Antibody variants against the worm Sm D1 protein

The target is the Sm domain of probable small nuclear ribonucleoprotein Sm D1 from Caenorhabditis elegans.

Target sequence: KLVRFLMKLSHETVNIELKNGTQVSGTIMGVDVAMNTHLRAVSMTVKNKEPVKLDTLSIRGNNIRYIILPDPL

Starting antibody Fv, numbered sequentially along each chain: VH: QVQLVQSGAEVKKPGASVKVSCKASGYTLTLAVINWVRQAPGQGLEWMGEIRFLNGNTYYDEKFQGRVTMTRDTSISTAYMELSRLRSDDTAVYYCARNSIISKPQFKYWGQGTTVTVSS VL: DIQMTQSPSFLSASVGDRVTITCRASQSVSNYLAWYQQKPEKAPKRLIYKISNLDSGVPSRFSGSGSGTEFTLTISSLQPEDFATYYCQQSYGDSVTFGQGTKLEIK

This is the structural model for those sequences.
Amino acid sequence: KLVRFLMKLSHETVNIELKNGTQVSGTIMGVDVAMNTHLRAVSMTVKNKEPVKLDTLSIRGNNIRYIILPDPL
Amino acid sequence: QVQLVQSGAEVKKPGASVKVSCKASGYTLTLAVINWVRQAPGQGLEWMGEIRFLNGNTYYDEKFQGRVTMTRDTSISTAYMELSRLRSDDTAVYYCARNSIISKPQFKYWGQGTTVTVSS
Amino acid sequence: DIQMTQSPSFLSASVGDRVTITCRASQSVSNYLAWYQQKPEKAPKRLIYKISNLDSGVPSRFSGSGSGTEFTLTISSLQPEDFATYYCQQSYGDSVTFGQGTKLEIK
Repeated sequence: KLVRFLMKLSHETVNIELKNGTQVSGTIMGVDVAMNTHLRAVSMTVKNKEPVKLDTLSIRGNNIRYIILPDPL
Repeated sequence: QVQLVQSGAEVKKPGASVKVSCKASGYTLTLAVINWVRQAPGQGLEWMGEIRFLNGNTYYDEKFQGRVTMTRDTSISTAYMELSRLRSDDTAVYYCARNSIISKPQFKYWGQGTTVTVSS
Repeated sequence: DIQMTQSPSFLSASVGDRVTITCRASQSVSNYLAWYQQKPEKAPKRLIYKISNLDSGVPSRFSGSGSGTEFTLTISSLQPEDFATYYCQQSYGDSVTFGQGTKLEIK
């Protein structure tokens, strides 16, 4: 059930809030059971700084506080 | 389906610690985030912090930093909140409430509450 | 911390009245705003999430509105079971904060 739900997140465009307050917007390419998340088309905003665009980004699940979907699933 | 069942009422003396449990009945979800909210008699709601079930990561409200410890035991689907160095103004009903890592904390599911009384 | 201020703190009203409770945030909370109802000796019950979405089972006489820093909960025609304490709650900030509560009493 968990694995099937995580697979549904693939190709979703999300905002991710990290434990340190960094905001990451991007499209999910994959998520594993530890919530390690791989994104493309990324905009990353460190608190109080200008956004940085990245082609890809991998985020360790331990650093994720919340994944915010554009609409409720 | 989703139920949060808390441990029973506690009476403590100032300076002691209390540990309240919150068991999730009906299912186990590794994405769950358990939040703790307290309410002193006749007062409003005060958020204390959260624990993510998957990895045990915590985030505490600054007011409780240094006195609160939140833990979980995934094998019995139970979260714990421990508050140390109790004072009389810690007398309150303590609630657990649930959201998931997928959503910001807006709590649909609440435990029944655990009354903690701190008195000499 | 983001401060949430409700007004009024107390409200006396009759069955059938239209009631409005206001919640102001010290800074923008985007759409991370919820409303709860709490009856004596019971856990809070969520009524509304994301400003205006009613939870399932909540009567349509309840509605929420607002944006940014100012939000309202409206009960269009007060019923006897609506006498309770109401709380707004933000979850935009690093910490969750609640308004101080509005106690709605029968006149």

All structures here are computed models, and the binding outcomes drawn from them are predictions, not measurements.

What does heavy I102F do in CDR-H3? Prediction: The change is computed to be favorable, and this variant becomes the incumbent, the design to beat. Isoleucine touches only target Phe5, whereas phenylalanine also reaches Leu9, Ile67 and Leu69. The larger ring probably covers more of this hydrophobic patch, where a helix meets a strand.

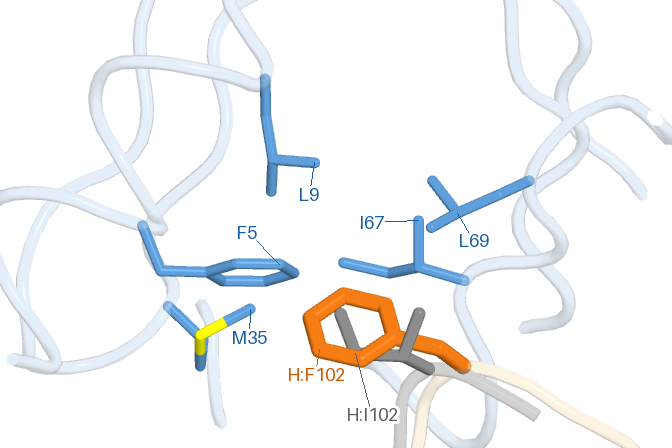
Heavy I102F, with the old side chain in gray, the new one in orange, and target Phe5, Leu9, Met35, Ile67 and Leu69 in blue. Dashes in these pictures mark polar contacts in a single prediction; a bond that most other predictions lack is treated as absent in the text.

How does heavy Y59Q + I101L compare? Prediction: It scores below the incumbent and is dropped. Heavy Gln59 still lies against target Arg65, and heavy Leu101 keeps both the contact with target Met35 and the backbone hydrogen bond to Ile67. These preserved contacts leave the decline unexplained.

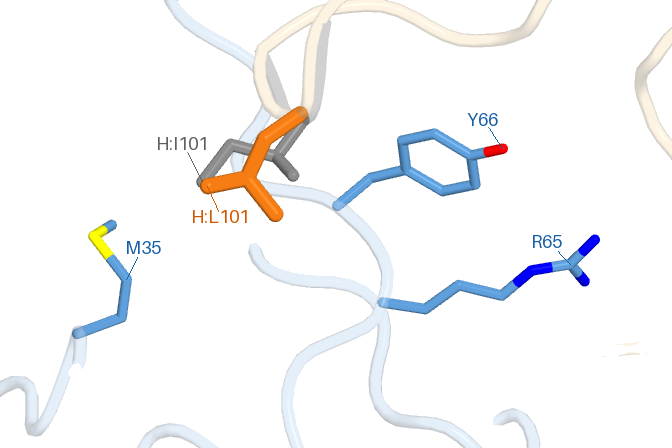
Heavy I101L beside target Met35, Arg65 and Tyr66.

What about heavy F102Y + light N31K? Prediction: The pair is expected to be harmful and is set aside. Light Lys31 forms a salt bridge with target Asp71, where asparagine had no steady partner, but heavy Tyr102 loses target Leu9 and Ile67. Its hydroxyl may sit poorly among hydrophobic side chains, though this variant does not separate the two changes.

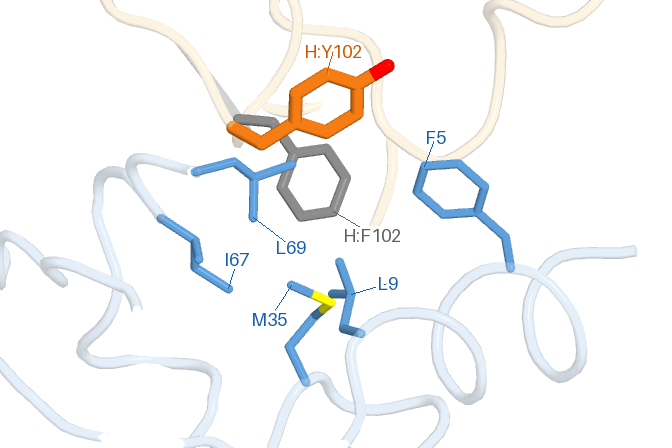
Heavy F102Y among target Phe5, Leu9, Met35, Ile67 and Leu69.

What happens with heavy R52H in CDR-H2? Prediction: It is computed to be advantageous and is carried forward. The arginine makes hydrogen bonds to the backbone of target Ile64 and Arg65, but also holds its positive charge close to that of Arg65. Histidine gives up those bonds while staying against Arg65. Because it is mostly uncharged, relief of repulsion is a plausible reason for the gain.

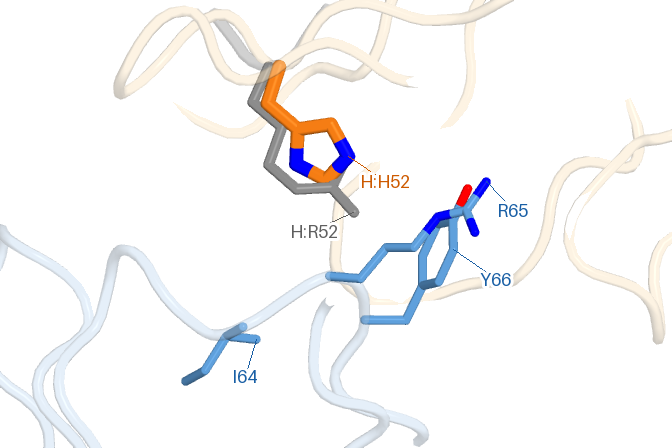
Heavy R52H next to target Ile64, Arg65 and Tyr66.

Where does heavy S100M + F102W land? Prediction: It scores about level with the incumbent, which stays. Heavy Ser100 grazes target Tyr66, while methionine finds no steady partner. Heavy Trp102 keeps target Phe5 and Leu69 but loses Leu9, Met35 and Ile67. New contacts elsewhere, including a hydrogen bond from heavy Tyr27 to target Lys1, may compensate.

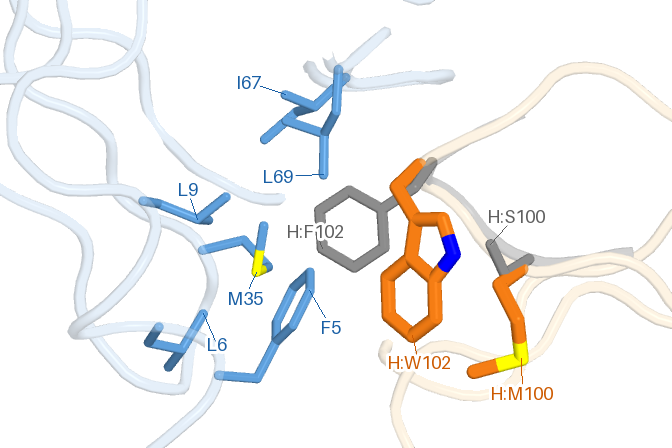
Heavy S100M + F102W with target Phe5, Leu6, Leu9, Met35, Ile67 and Leu69.

What is the effect of heavy E50D + Y59Q? Prediction: The pair is computed to be neutral and is not kept. The shorter heavy Asp50 retains the salt bridge to target Arg65 but loses the hydrogen bond to Tyr66, which also slips away from heavy Lys104 and Pro105. Heavy Gln59 trades contact with target Lys19 for a hydrogen bond to Arg65. Gains and losses appear to cancel.

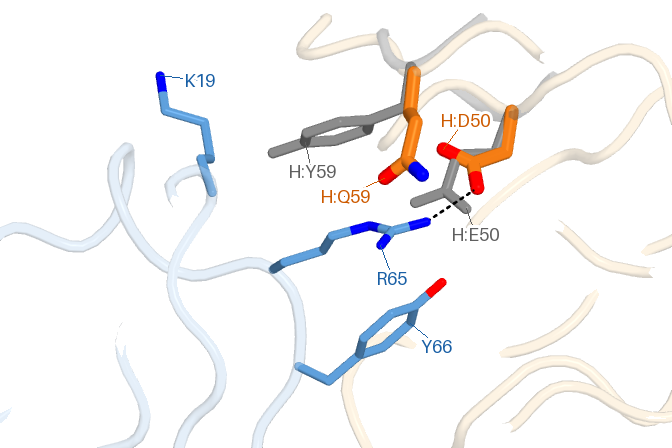
Heavy E50D + Y59Q around target Lys19, Arg65 and Tyr66.

How does heavy L31V + light Y32K fare? Prediction: The changes are expected to be harmless, but the incumbent holds. Valine touches target Leu2 and Met35 just as leucine does, and light Lys32, like the tyrosine it replaces, only brushes target Ile68. Neither position gains or loses a partner, which fits the flat result.

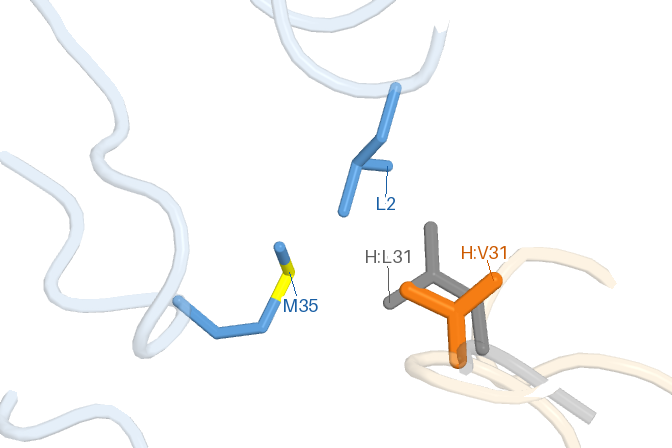
Heavy L31V near target Leu2 and Met35.

What comes of heavy T28L in CDR-H1? Prediction: It probably scores below the incumbent, so the design stays as it is. Threonine has no lasting contact with the target, while leucine rests against Leu2 and Phe5 on the target's helix. That looks like a good chemical match, so the contacts do not explain the apparent loss.

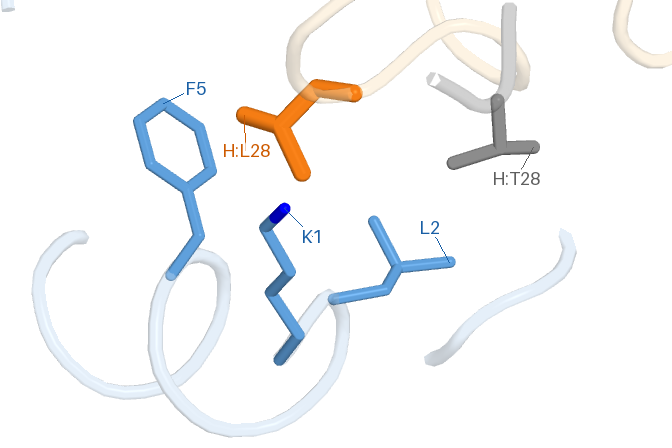
Heavy T28L by target Lys1, Leu2 and Phe5, with the old binder laid onto the new pose.

And heavy T28L + light N31K? Prediction: This variant scores slightly above the incumbent and replaces it. Heavy Leu28 again meets target Leu2 and Phe5, and heavy Leu31 regains contact with Phe5. Light Lys31 only skims target Asp71. The comparison with T28L alone suggests that the lysine tips the balance, perhaps through loose attraction between opposite charges, although it was not enough alongside heavy F102Y.

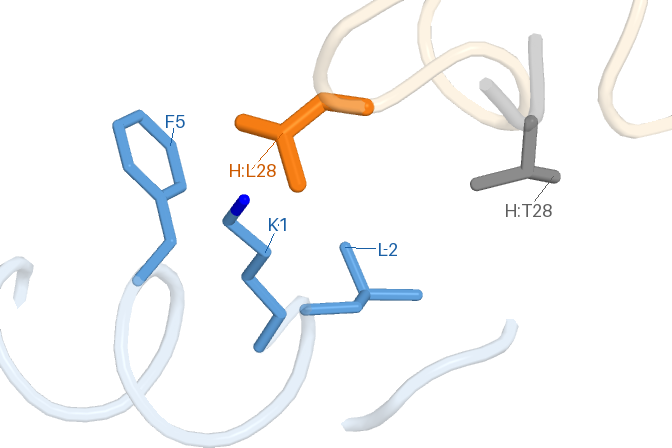
Heavy T28L with target Lys1, Leu2 and Phe5, the old binder superimposed on the new pose.

What does heavy L54M + P105L bring? Prediction: The pair is computed to be slightly unfavorable and is left behind. Heavy Met54 keeps the leucine's contact with target Met35, but heavy Leu105 loses the proline's contact with target Tyr66. Heavy Ile101, Phe102 and Lys104 also shed contacts, so the rigid proline may help hold CDR-H3 in shape. Neither change is tested alone.

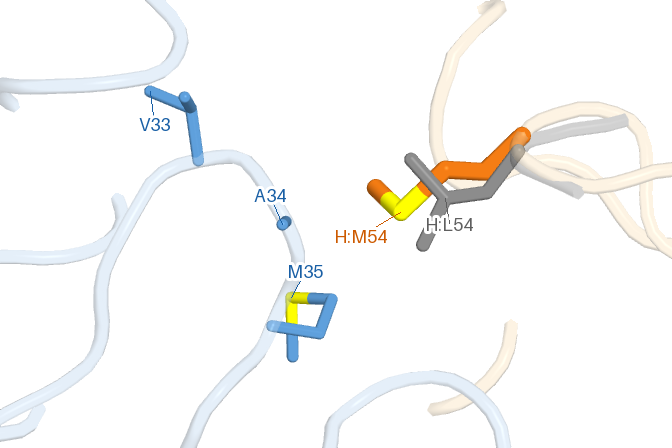
Heavy L54M alongside target Val33, Ala34 and Met35.

How does the design respond to heavy L28I + F102L? Prediction: The pair is expected to be severely damaging and is discarded. In the incumbent, heavy Leu28 and Phe102 both touch target Phe5 and its hydrophobic neighbors. The variant cannot be placed reliably on the target, so there are no trustworthy new contacts to show which change is responsible.

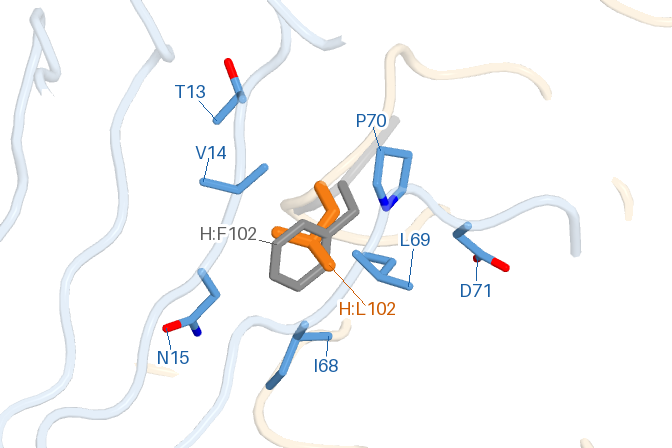
Heavy F102L with the old binder overlaid on the new pose, near target residues including Thr13, Asn15, Ile68 and Leu69.

What follows from heavy K104R? Prediction: It scores far below the incumbent and is not kept. The lysine forms a salt bridge with target Glu17 and lies along Tyr66 and Ile68. With arginine, the modeled complex has no dependable arrangement. Since the charge is unchanged, the site may need lysine's slimmer shape and have trouble fitting a broad guanidinium group.

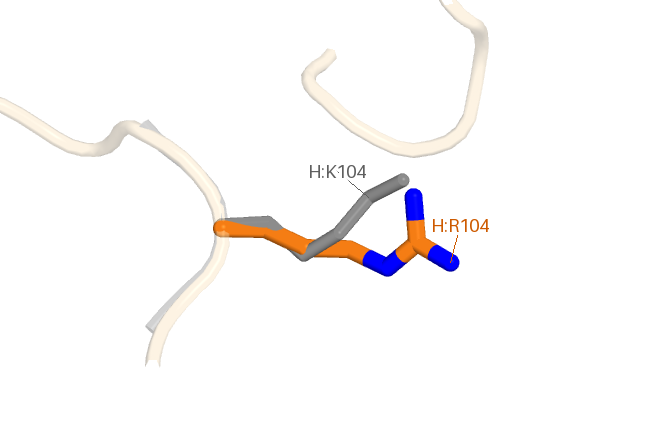
Heavy K104R with the old binder laid onto the new pose and no target residue close enough to draw.

What does light D94S do in CDR-L3? Prediction: It is computed to be neutral, and the incumbent remains. Serine removes a negative charge near target Glu17 and preserves the backbone hydrogen bond to target Arg65. Meanwhile, heavy Phe102 loses touch with target Met35 and Leu69. Any relief of repulsion seems to be small or offset.

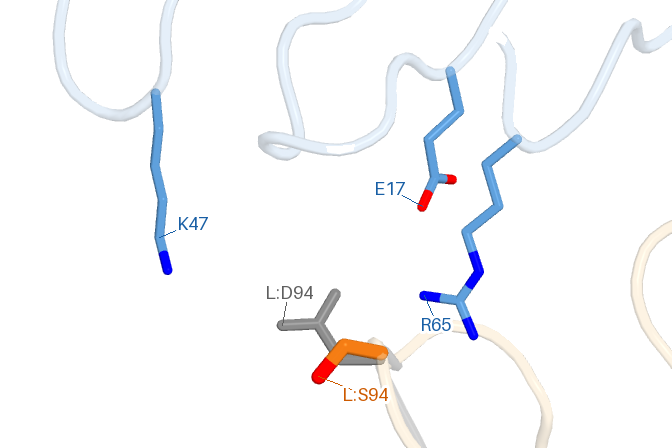
Light D94S near target Glu17, Lys47 and Arg65.

Where does heavy I101M + F102L stand? Prediction: The pair is expected to be tolerated, with no clear gain, and is not adopted. Heavy Met101 keeps the contact with target Ile64 and the backbone hydrogen bond to Ile67. Heavy Leu102 retains only target Phe5 from the phenylalanine's broad patch. The contacts do not explain why this costs so little, but leucine here is evidently not always damaging.

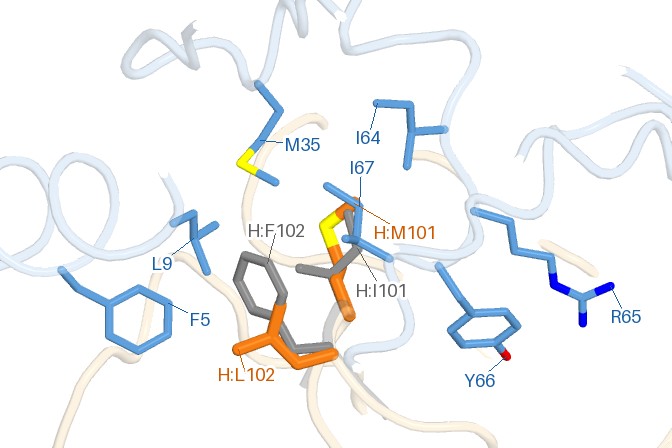
Heavy I101M + F102L among target residues including Phe5, Leu9, Met35, Ile64 and Ile67.

What about heavy N57D + F102L? Prediction: This variant is computed to be strongly deleterious and is dropped. In the incumbent, heavy Asn57 makes a hydrogen bond to the backbone of target Asn62, and heavy Phe102 covers the hydrophobic patch. The variant's placement is too uncertain to read. Aspartate lacks asparagine's side-chain hydrogen bond donor, which may matter, but its effect cannot be separated from that of F102L.

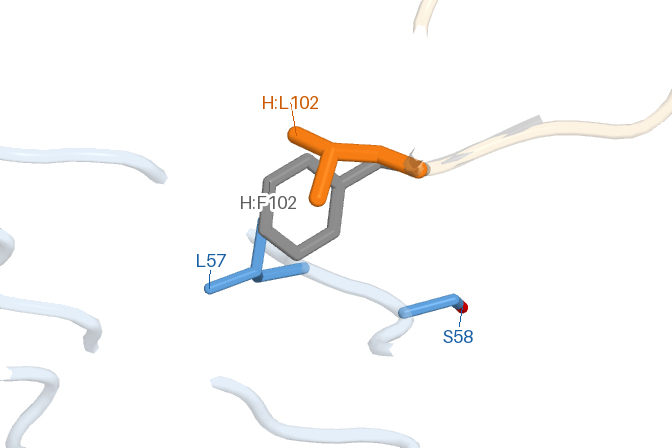
Heavy F102L near target Leu57 and Ser58, with the old binder superimposed on the new pose.

How does heavy F102P + K104R compare? Prediction: It scores far below the incumbent, which is retained. The original residues engage the target's Phe5 patch and Glu17, and replacing them yields no convincing model of the complex. K104R is already very harmful by itself, so any further cost of proline is unknown.

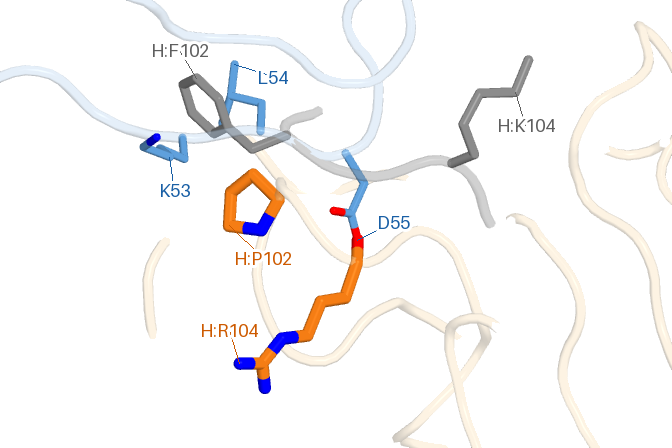
Heavy F102P + K104R near target Lys53, Leu54 and Asp55, with the old binder overlaid on the new pose.

What happens with light Y32W + D94S? Prediction: The pair is computed to be slightly beneficial and joins the incumbent. Light Trp32 settles against target Ile68, which tyrosine only grazes, while heavy Lys104 gives up its own contact there. Light Ser94 keeps the backbone hydrogen bond to target Arg65. Since D94S alone is neutral, the larger ring probably supplies the gain, by itself or together with the serine.

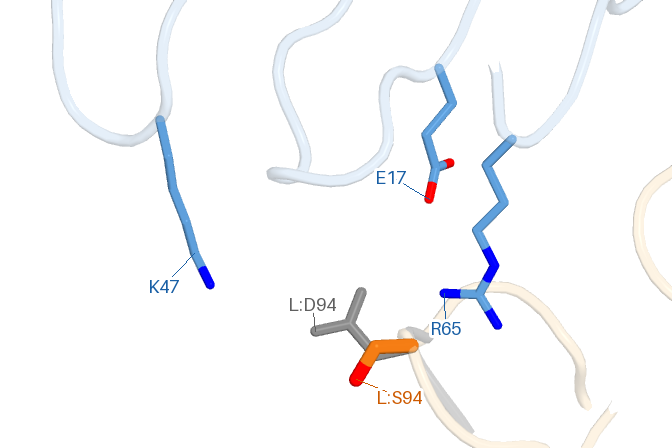
Light D94S with target Glu17, Lys47 and Arg65.

That variant is the best of the series and is predicted to be far more favorable than the start. It carries heavy T28L + R52H + I102F and light N31K + Y32W + D94S.

Final sequence: VH: QVQLVQSGAEVKKPGASVKVSCKASGYLLTLAVINWVRQAPGQGLEWMGEIHFLNGNTYYDEKFQGRVTMTRDTSISTAYMELSRLRSDDTAVYYCARNSIFSKPQFKYWGQGTTVTVSS VL: DIQMTQSPSFLSASVGDRVTITCRASQSVSKWLAWYQQKPEKAPKRLIYKISNLDSGVPSRFSGSGSGTEFTLTISSLQPEDFATYYCQQSYGSSVTFGQGTKLEIK

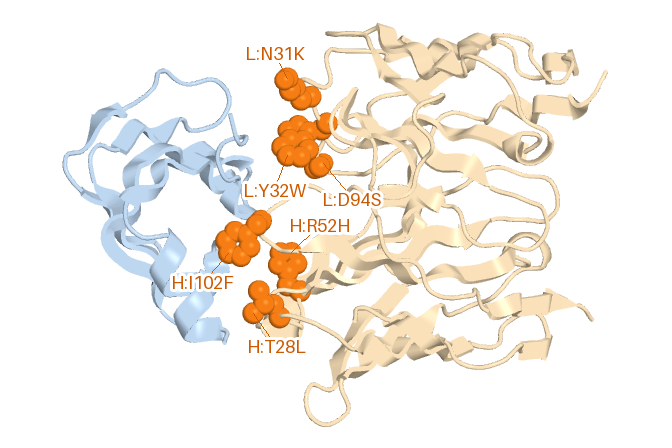
The whole final complex, with the target in pale blue, the binder in pale orange, and side chains that differ from the start as orange spheres.

Against this target, the predictions favor an interface built around CDR-H3. Heavy Phe102 covers target Phe5, Leu9, Met35 and Ile67, while heavy Ile101 pairs its backbone with Ile67, a bond that other aliphatic side chains preserve. Heavy Lys104 forms a salt bridge with target Glu17 and, with heavy Pro105, lies against Tyr66. Hydrophobic side chains suit the edges: heavy Leu28 and Leu31 on target Leu2 and Phe5, heavy Leu54 on Met35, and light Trp32 on Ile68. Heavy Leu28, however, comes out ahead only in the company of light Lys31.

Around target Arg65, the predictions favor an acid at heavy position 50 and histidine over arginine at heavy position 52, with heavy Asn57 bonding to the nearby backbone of target Asn62. Positive charge appears to suit target Asp71, which pairs with light Lys50 in the final model. The clearest thing to avoid is arginine at heavy position 104. Replacing heavy Phe102 is also risky: some pairs that do so are predicted to be tolerated, several are predicted to be damaging, and none scores above the incumbent.